Our target was the DUF2321 domain-containing protein from Schleiferilactobacillus perolens, or possibly one domain of it.

Target sequence: MSISSKRYKMIVCMNGHQLCVNEEPDKNVCGVCPKCGAALIDECPVCHEPIPGIISVSTWAVNPTIATPHYCPACQNPYPWTADTINRALQLLNRSSKFSDQDQAEFAQIIPHLIIETEYTKSAKNKYQCLIRKAGPATTNGLKEILAKVCSADVRKSLWQI

Starting binder: SFTDEHLEELESALERYAAMRGVEAVFVFAIEGEYFAINTVAGRRPPFSFWRVEDPYDTEEDDENAEYFYTAADAVAYIRQVKEALENA

The two are predicted to dock like this:
Amino acid sequence: MSISSKRYKMIVCMNGHQLCVNEEPDKNVCGVCPKCGAALIDECPVCHEPIPGIISVSTWAVNPTIATPHYCPACQNPYPWTADTINRALQLLNRSSKFSDQDQAEFAQIIPHLIIETEYTKSAKNKYQCLIRKAGPATTNGLKEILAKVCSADVRKSLWQI
Amino acid sequence: SFTDEHLEELESALERYAAMRGVEAVFVFAIEGEYFAINTVAGRRPPFSFWRVEDPYDTEEDDENAEYFYTAADAVAYIRQVKEALENA
């Protein structure tokens, strides 16, 4: 195995805007997001593990990219932008009298499997479809607008054909 | 030119990304003037996909023509075969 790989961190704002994927591990983050003015972070707020950036390989890669992660890979807690999105979806259900506490708890349990593909993703998609059957159009469309930004490609295609 | 050392570096990077559940990374590289992409989606089964790219800045996965692999070693072994085929063409 080659020993030349270098590990960088990602700088992301509290709203999830990716600023860079190649910041040096020991450099302090400073400033605010140029798109929205939100505070910047470079580590998980819960476990303090650096947000994973690009692993630099020699000069041979043309265009390495890494998507802004939804969950910290070390501690599995959602990053602030993911937690905000989940909370907004839960609030949308909470505003409706059609959804019991049990419905809201079930929804909270399935959301992570819509965001990251797991062995429970198929079941999560089915439960989502059952849940929205009693939602009105405003709630259904609102959930789509909120969740489509974070759900996996498979889930987006299955649920909303996008 | 794309070398065996580059393949070793790629294998190591792919292993690292696959260990970070929920992380998706794409590498684009050239072999003998042809562009290729490899995507790692930690948690997907299989997590690695490899396809030929027309535009190195358009990294959308070609689901119909992609090859899929469960391990970084298998992906790199396949890429090595592609490299050898292109060098002998």

Every structure and every effect on binding here was computed, and none has been tested by experiment.

In the first trial, the binder bearing R16H and Y17H, both in its first helix, was predicted to stick to the target about as well as the starting design. R16 had sat close to the target's R7, positive against positive, and histidine gave up that contact while still touching target I55. The smaller ring at 17 kept target I54 and I55 and a hydrogen bond to the I55 backbone, but lost G53 and I66. Gains and losses may have cancelled. The starting sequence remained the working design.

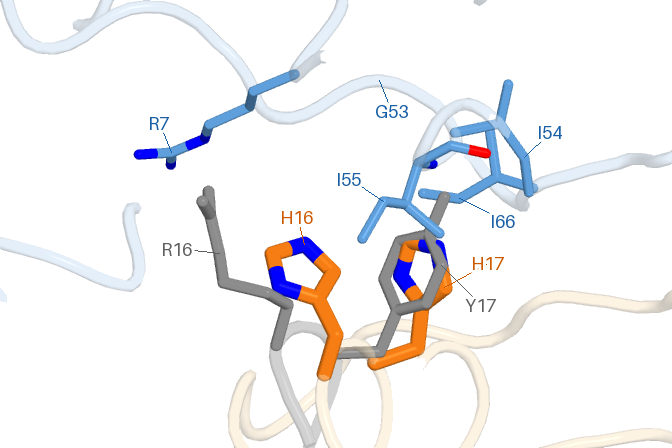
R16H and Y17H near target R7, G53, I54, I55 and I66, with old side chains gray, new ones orange and target residues blue. Dashes in these pictures mark polar contacts in a single prediction; some don't hold up in repeat predictions, and the text doesn't count them.

Binding-wise, the variant in trial 2, Y17W with F29L, was predicted to be severely impaired. Y17 had lain against the target's I54, I55 and I66, and F29, in the binder's first strand, against target W60. The mutant could not be placed reliably on the target, so we had no new contacts to inspect. Tryptophan may have been too bulky, or leucine a poor substitute for an aromatic ring. We kept neither.

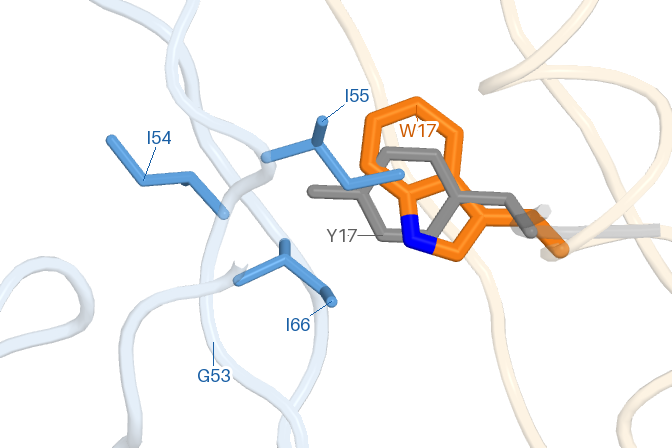
Y17W with target G53, I54, I55 and I66.

Trial 3 introduced E24D and Y35L into the working design and produced a predicted loss in binding. Position 24, in the first strand, kept its backbone hydrogen bond to the target's A67. In the second strand, Y35 had touched target V62, which leucine no longer did, and the binder's Y17 also lost its bond to target G53. This pair alone could not tell us which mutation was responsible, and both were dropped.

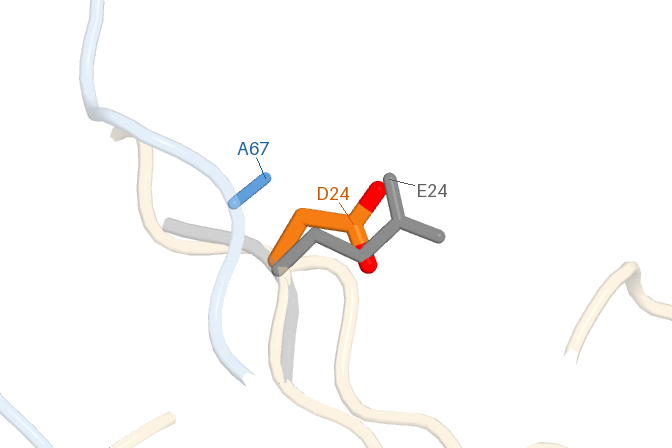
E24D beside target A67.

Trial 4 brought H6Y and G43E: a probable impairment of binding, according to the prediction. Tyrosine in the first helix leaned on the target's W60, as histidine had. The glutamate, in a loop, only grazed target I116 and E117. It could have been repelled by E117, or the loop may have needed glycine's flexibility, but the contacts did not settle the matter. We set the pair aside.

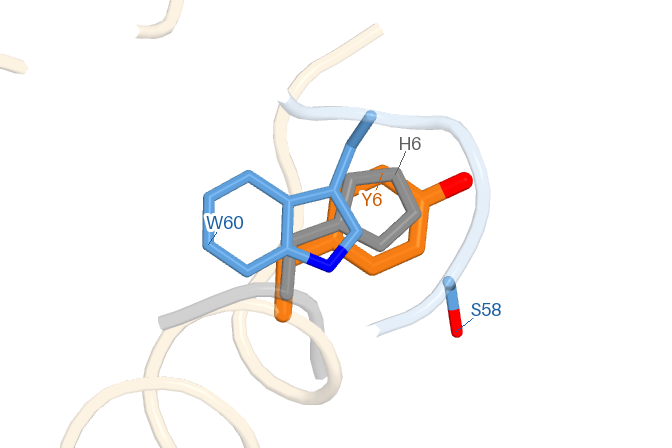
H6Y near target S58 and W60.

In trial 5, the binder bearing F2I and L10V was expected to hold the target about as well as the working design. Both positions, one near the N-terminus and one in the first helix, still touched the target's W60. The binder's E9 and F27 gained nonpolar contact with that ring, while its V23 and A25 lost target I66. Smaller hydrophobic side chains seemed acceptable around W60, but offered no reason to change the working design.

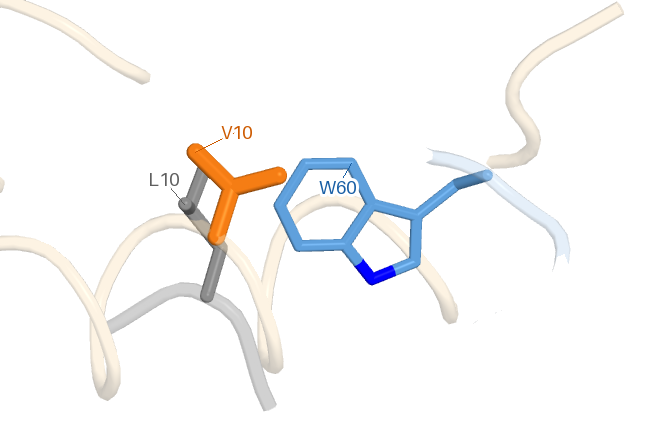
L10V beside target W60.

Trial 6 combined E9T and A25H, and predicted binding was greatly impaired. From the first helix, E9 had rested against the target's V57 and hydrogen-bonded to W60, while A25 in the first strand had met target I66. No dependable arrangement of the complex emerged for the mutant. Threonine might have been too short to make the hydrogen bond, or histidine too large for alanine's place. Both were discarded.

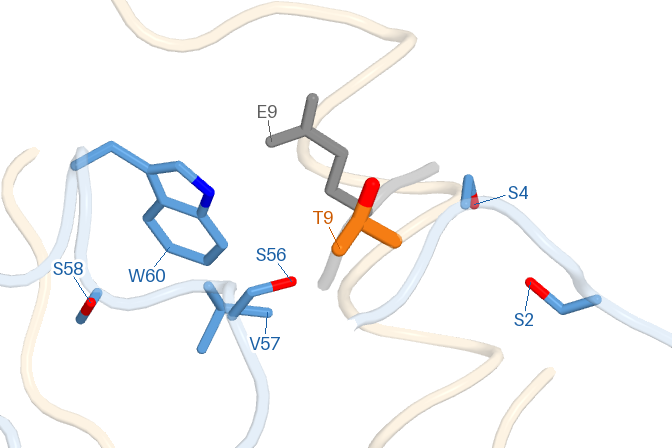
E9T with target residues including V57, S58 and W60.

In trial 7, R16N and Y17R produced a loss in computed binding. Asparagine kept the target's I55 and left R7. Arginine at 17 still hydrogen-bonded to the target's G53 backbone and touched I55, but lost I54, I66 and the bond to the I55 backbone. Since the two histidines had been tolerated, one reading was that a ring suited this hydrophobic patch better than a flexible, charged chain. The working design stood.

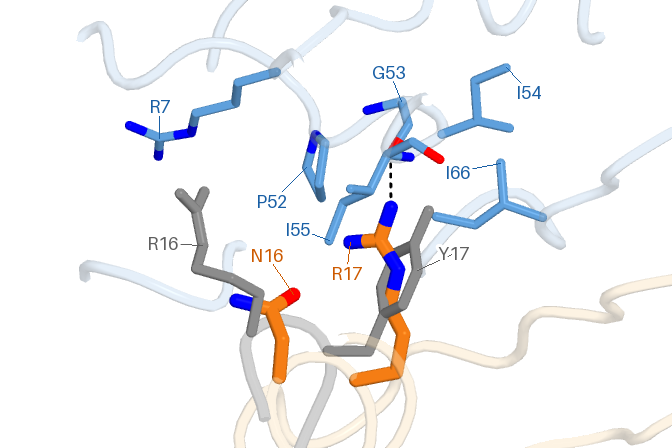
R16N and Y17R near target R7, G53, I54, I55 and I66.

Next, in trial 8, came Y17F with A25R: a large predicted impairment, and no trustworthy model of the complex. Phenylalanine lacks the hydroxyl that lets tyrosine hydrogen-bond to the target backbone, and arginine put a long, charged chain where alanine had met target I66. Both larger residues tried at 25 had now accompanied a steep loss, which suggested limited room there, although neither was tested alone. These mutations were also dropped.

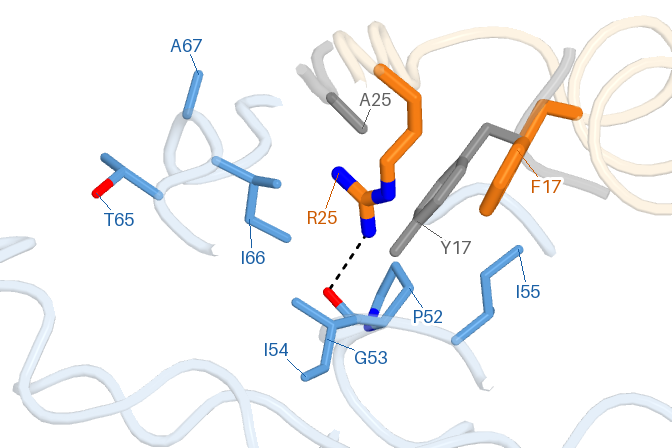
Y17F and A25R with target G53, I54, I55, T65, I66 and A67.

In trial 9, the binder bearing S12D and V26I was predicted to stick to the target better than the working design. S12, in the first helix, had made no lasting contact, whereas aspartate, a good hydrogen-bond acceptor, bonded to the target's S5. Isoleucine, which like valine suits a strand, preserved the backbone bond to target T65, and the binder's nearby V28 picked up target N63. Either mutation could have helped. The binder's Y17 lost its bond to target G53, so that bond appeared dispensable. Both mutations entered the working design.

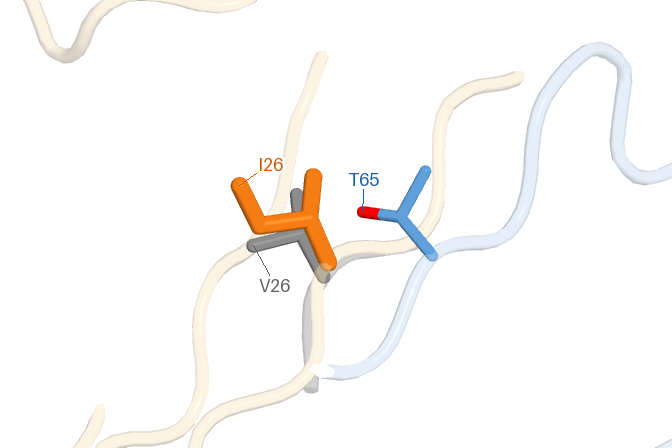
V26I beside target T65.

Binding-wise, the E9G and L10Q variant of trial 10 was modelled as impaired. E9 had touched the target's I3 and V57 and hydrogen-bonded to W60, and L10 had lain against W60. Glycine and glutamine merely brushed V57. Stripping these contacts from the helix plausibly explained the loss, and glycine can also destabilize a helix. We kept the previous residues.

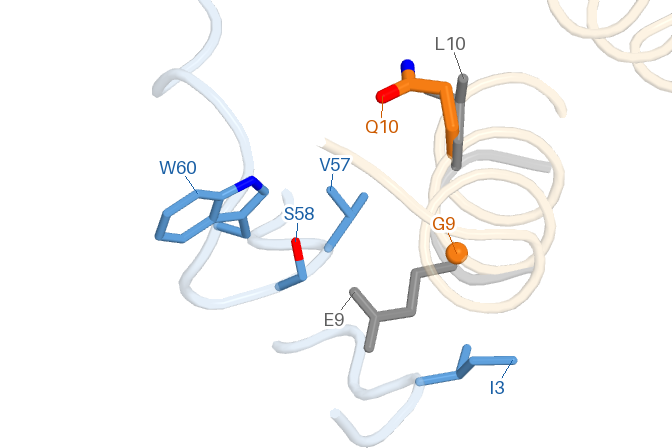
E9G and L10Q near target I3, V57, S58 and W60.

Trial 11 put L10E and R44L into the working design and produced a large predicted loss in binding. Glutamate still touched the target's W60, but brought a charge to a hydrophobic contact. In the loop, R44 had only skimmed target E117, and leucine skimmed T118 instead, giving up any attraction between opposite charges. The binder's V28 also lost its side-chain contact with target V62, as it had in trial 10. A polar residue at 10 was the common suspect, and neither mutation was retained.

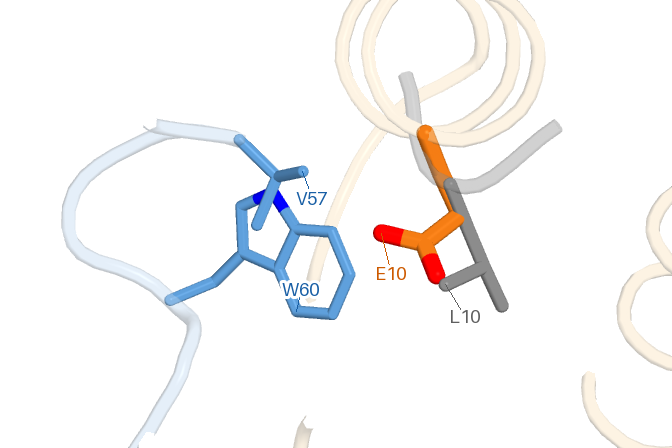
L10E with target V57 and W60.

Trial 12 tested E24D alone: probably a severe impairment, by the prediction. The backbone bond to the target's A67 survived, the binder's V28 lost target N63, and its D12 gained a bond to the backbone of target S5. Such small shifts did not explain so large an effect. Aspartate is shorter than glutamate and generally less comfortable in a strand, which might have mattered. The result also made E24D a likely contributor in trial 3. Glutamate stayed.

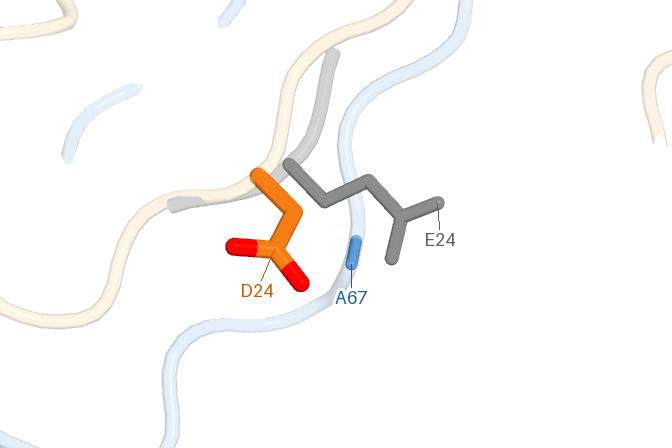
E24D next to target A67.

In trial 13, the binder bearing R16Q alone was expected to grip the target better than the working design. Arginine had by then been touching the target's I55 and hydrogen-bonding to the S5 backbone. Glutamine kept I55 and hydrogen-bonded to both S5 and R7, while the binder's Y17 regained its bond to target G53. A neutral amide with enough reach seemed well suited to the positive R7. Histidine and asparagine had not made these bonds, though each had come with a mutation at 17. We carried R16Q forward.

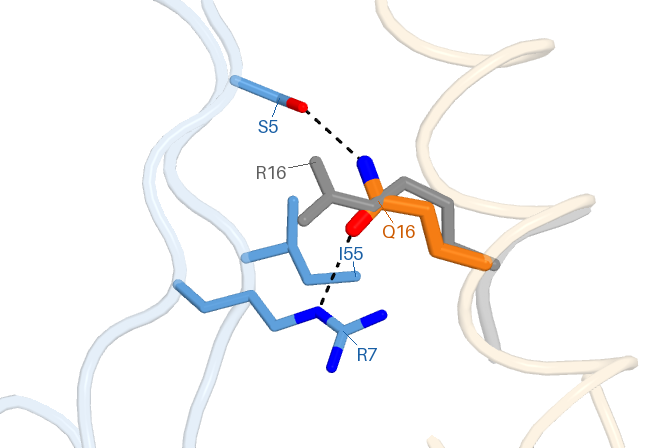
R16Q with target S5, R7 and I55.

Trial 14 paired F27L with N39R, and predicted binding improved. In the first strand, leucine kept the target's P64 but lost phenylalanine's contact with V57. Position 39, in the second strand, had no persistent contact with the target before or after, and the binder's Y17 let go of target G53 and I66. The contacts did not account for the gain, and we could not assign it to either mutation. Both joined the working design.

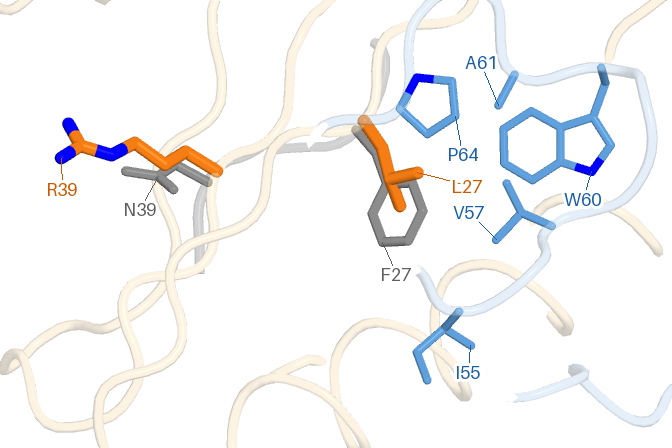
F27L and N39R, with target I55, V57, W60, A61 and P64.

Introduced in trial 15, L10I and G22Y produced essentially no net change in predicted binding. Glycine, at the start of the first strand, had scarcely reached the target's I116, while tyrosine spread across Y71, C72, Q76 and I116. However, isoleucine at 10 lost target W60, and the binder's M20, V28 and Y35 lost target P73, N63 and V62, respectively. The new surface may simply have offset these losses. We left the working design as it was.

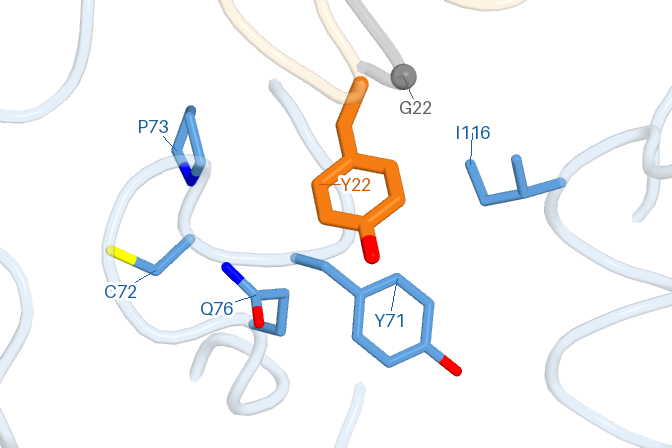
G22Y with target Y71, C72, P73, Q76 and I116.

Trial 16 brought R21A and Y35N: probably a wash for modelled binding. In the loop after the first helix, arginine had made only glancing contact with the target's P73 and Q76, and alanine did the same. Asparagine at 35 lost target V62, as did the binder's P56. Neither large side chain appeared essential, which again pointed toward E24D in trial 3. The pair was not adopted.

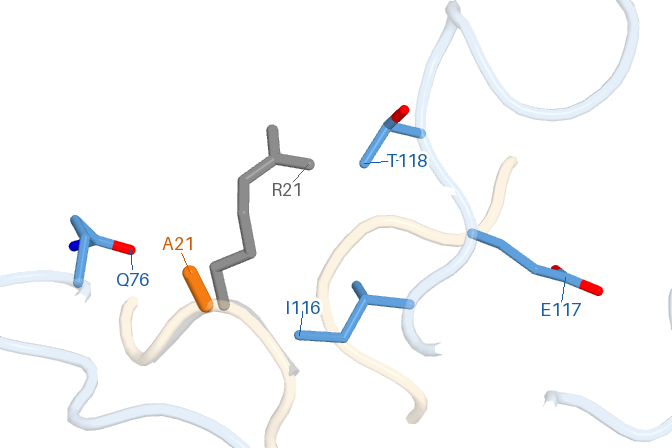
R21A near target Q76, I116, E117 and T118.

In trial 17, the binder bearing L27E and P56Q was predicted to stick about as well as the working design. Glutamate at 27 traded the target's P64 for W60. Glutamine, in a binder loop, preserved proline's contact with target V62 and the backbone hydrogen bond to N63. Position 27 thus seemed able to take even a charged side chain, perhaps by finding a different partner. The working design was unchanged.

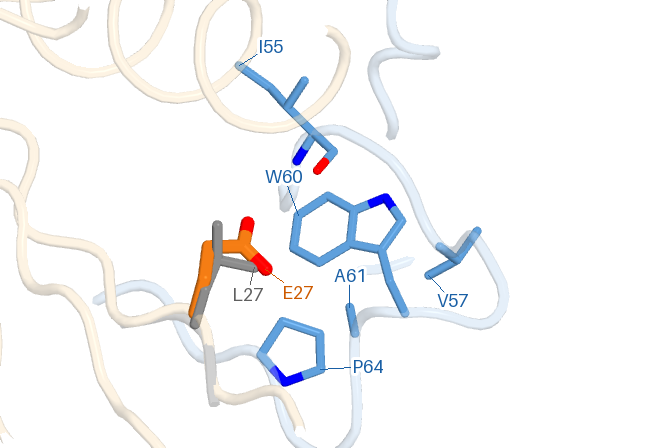
L27E with target I55, V57, W60, A61 and P64.

Binding-wise, the V23M and V28Q variant of trial 18, with both mutations in the first strand, was computed to be impaired. Methionine kept the target's I66 and added P52. Glutamine kept target V62 and added a hydrogen bond to its backbone, but lost N63, and the binder's P56 and Y57 both came away from V62. A longer, polar side chain may have disturbed that hydrophobic cluster, although methionine could not be cleared. We kept both valines.

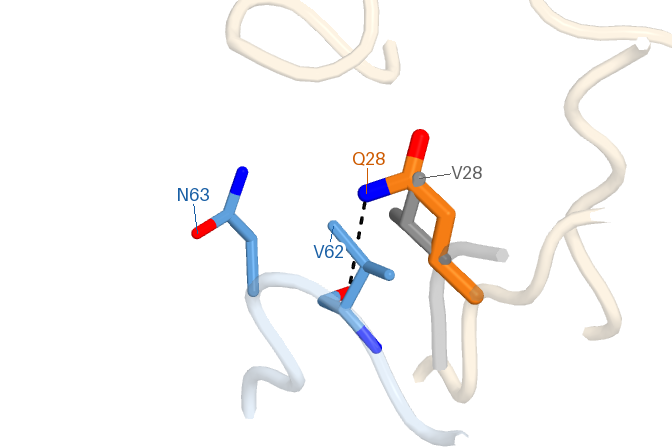
V28Q beside target V62 and N63.

The best design overall was therefore the one from trial 14, carrying S12D, R16Q, V26I, F27L and N39R. It was predicted to bind far better than the starting design, with a confidently modelled interface.

Final binder: SFTDEHLEELEDALEQYAAMRGVEAILVFAIEGEYFAIRTVAGRRPPFSFWRVEDPYDTEEDDENAEYFYTAADAVAYIRQVKEALENA

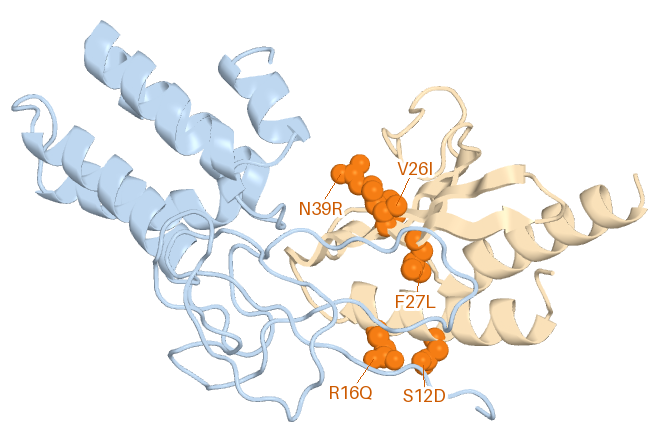
The whole final complex, with the target pale blue, the binder pale orange and side chains that differ from the start as orange spheres.

So what did this target want? The predictions favored a binder strand whose backbone at 24, 26 and 28 paired with the target's A67, T65 and V62. Along that strand, they favored glutamate over aspartate at 24 and, less certainly, a small residue at 25 against target I66, isoleucine at 26 and valine at 28. The binder's F2, H6, E9, L10 and F29 gathered around target W60, with glutamate at 9 supplying a hydrogen bond and position 10 doing best when hydrophobic. Further along the helix, the preferred arrangement had aspartate at 12 by target S5, glutamine at 16 by target R7, and a hydrogen-bonding ring, tyrosine or histidine, at 17 against target I54 and I55. Binder positions 21, 27 and 35 seemed more forgiving.

The clearest thing to avoid, in these predictions, was aspartate at 24. Paired mutations also argued, more tentatively, against bulk at 25, polar residues at 10 or 28, shortening E9, and tryptophan, phenylalanine or arginine at 17.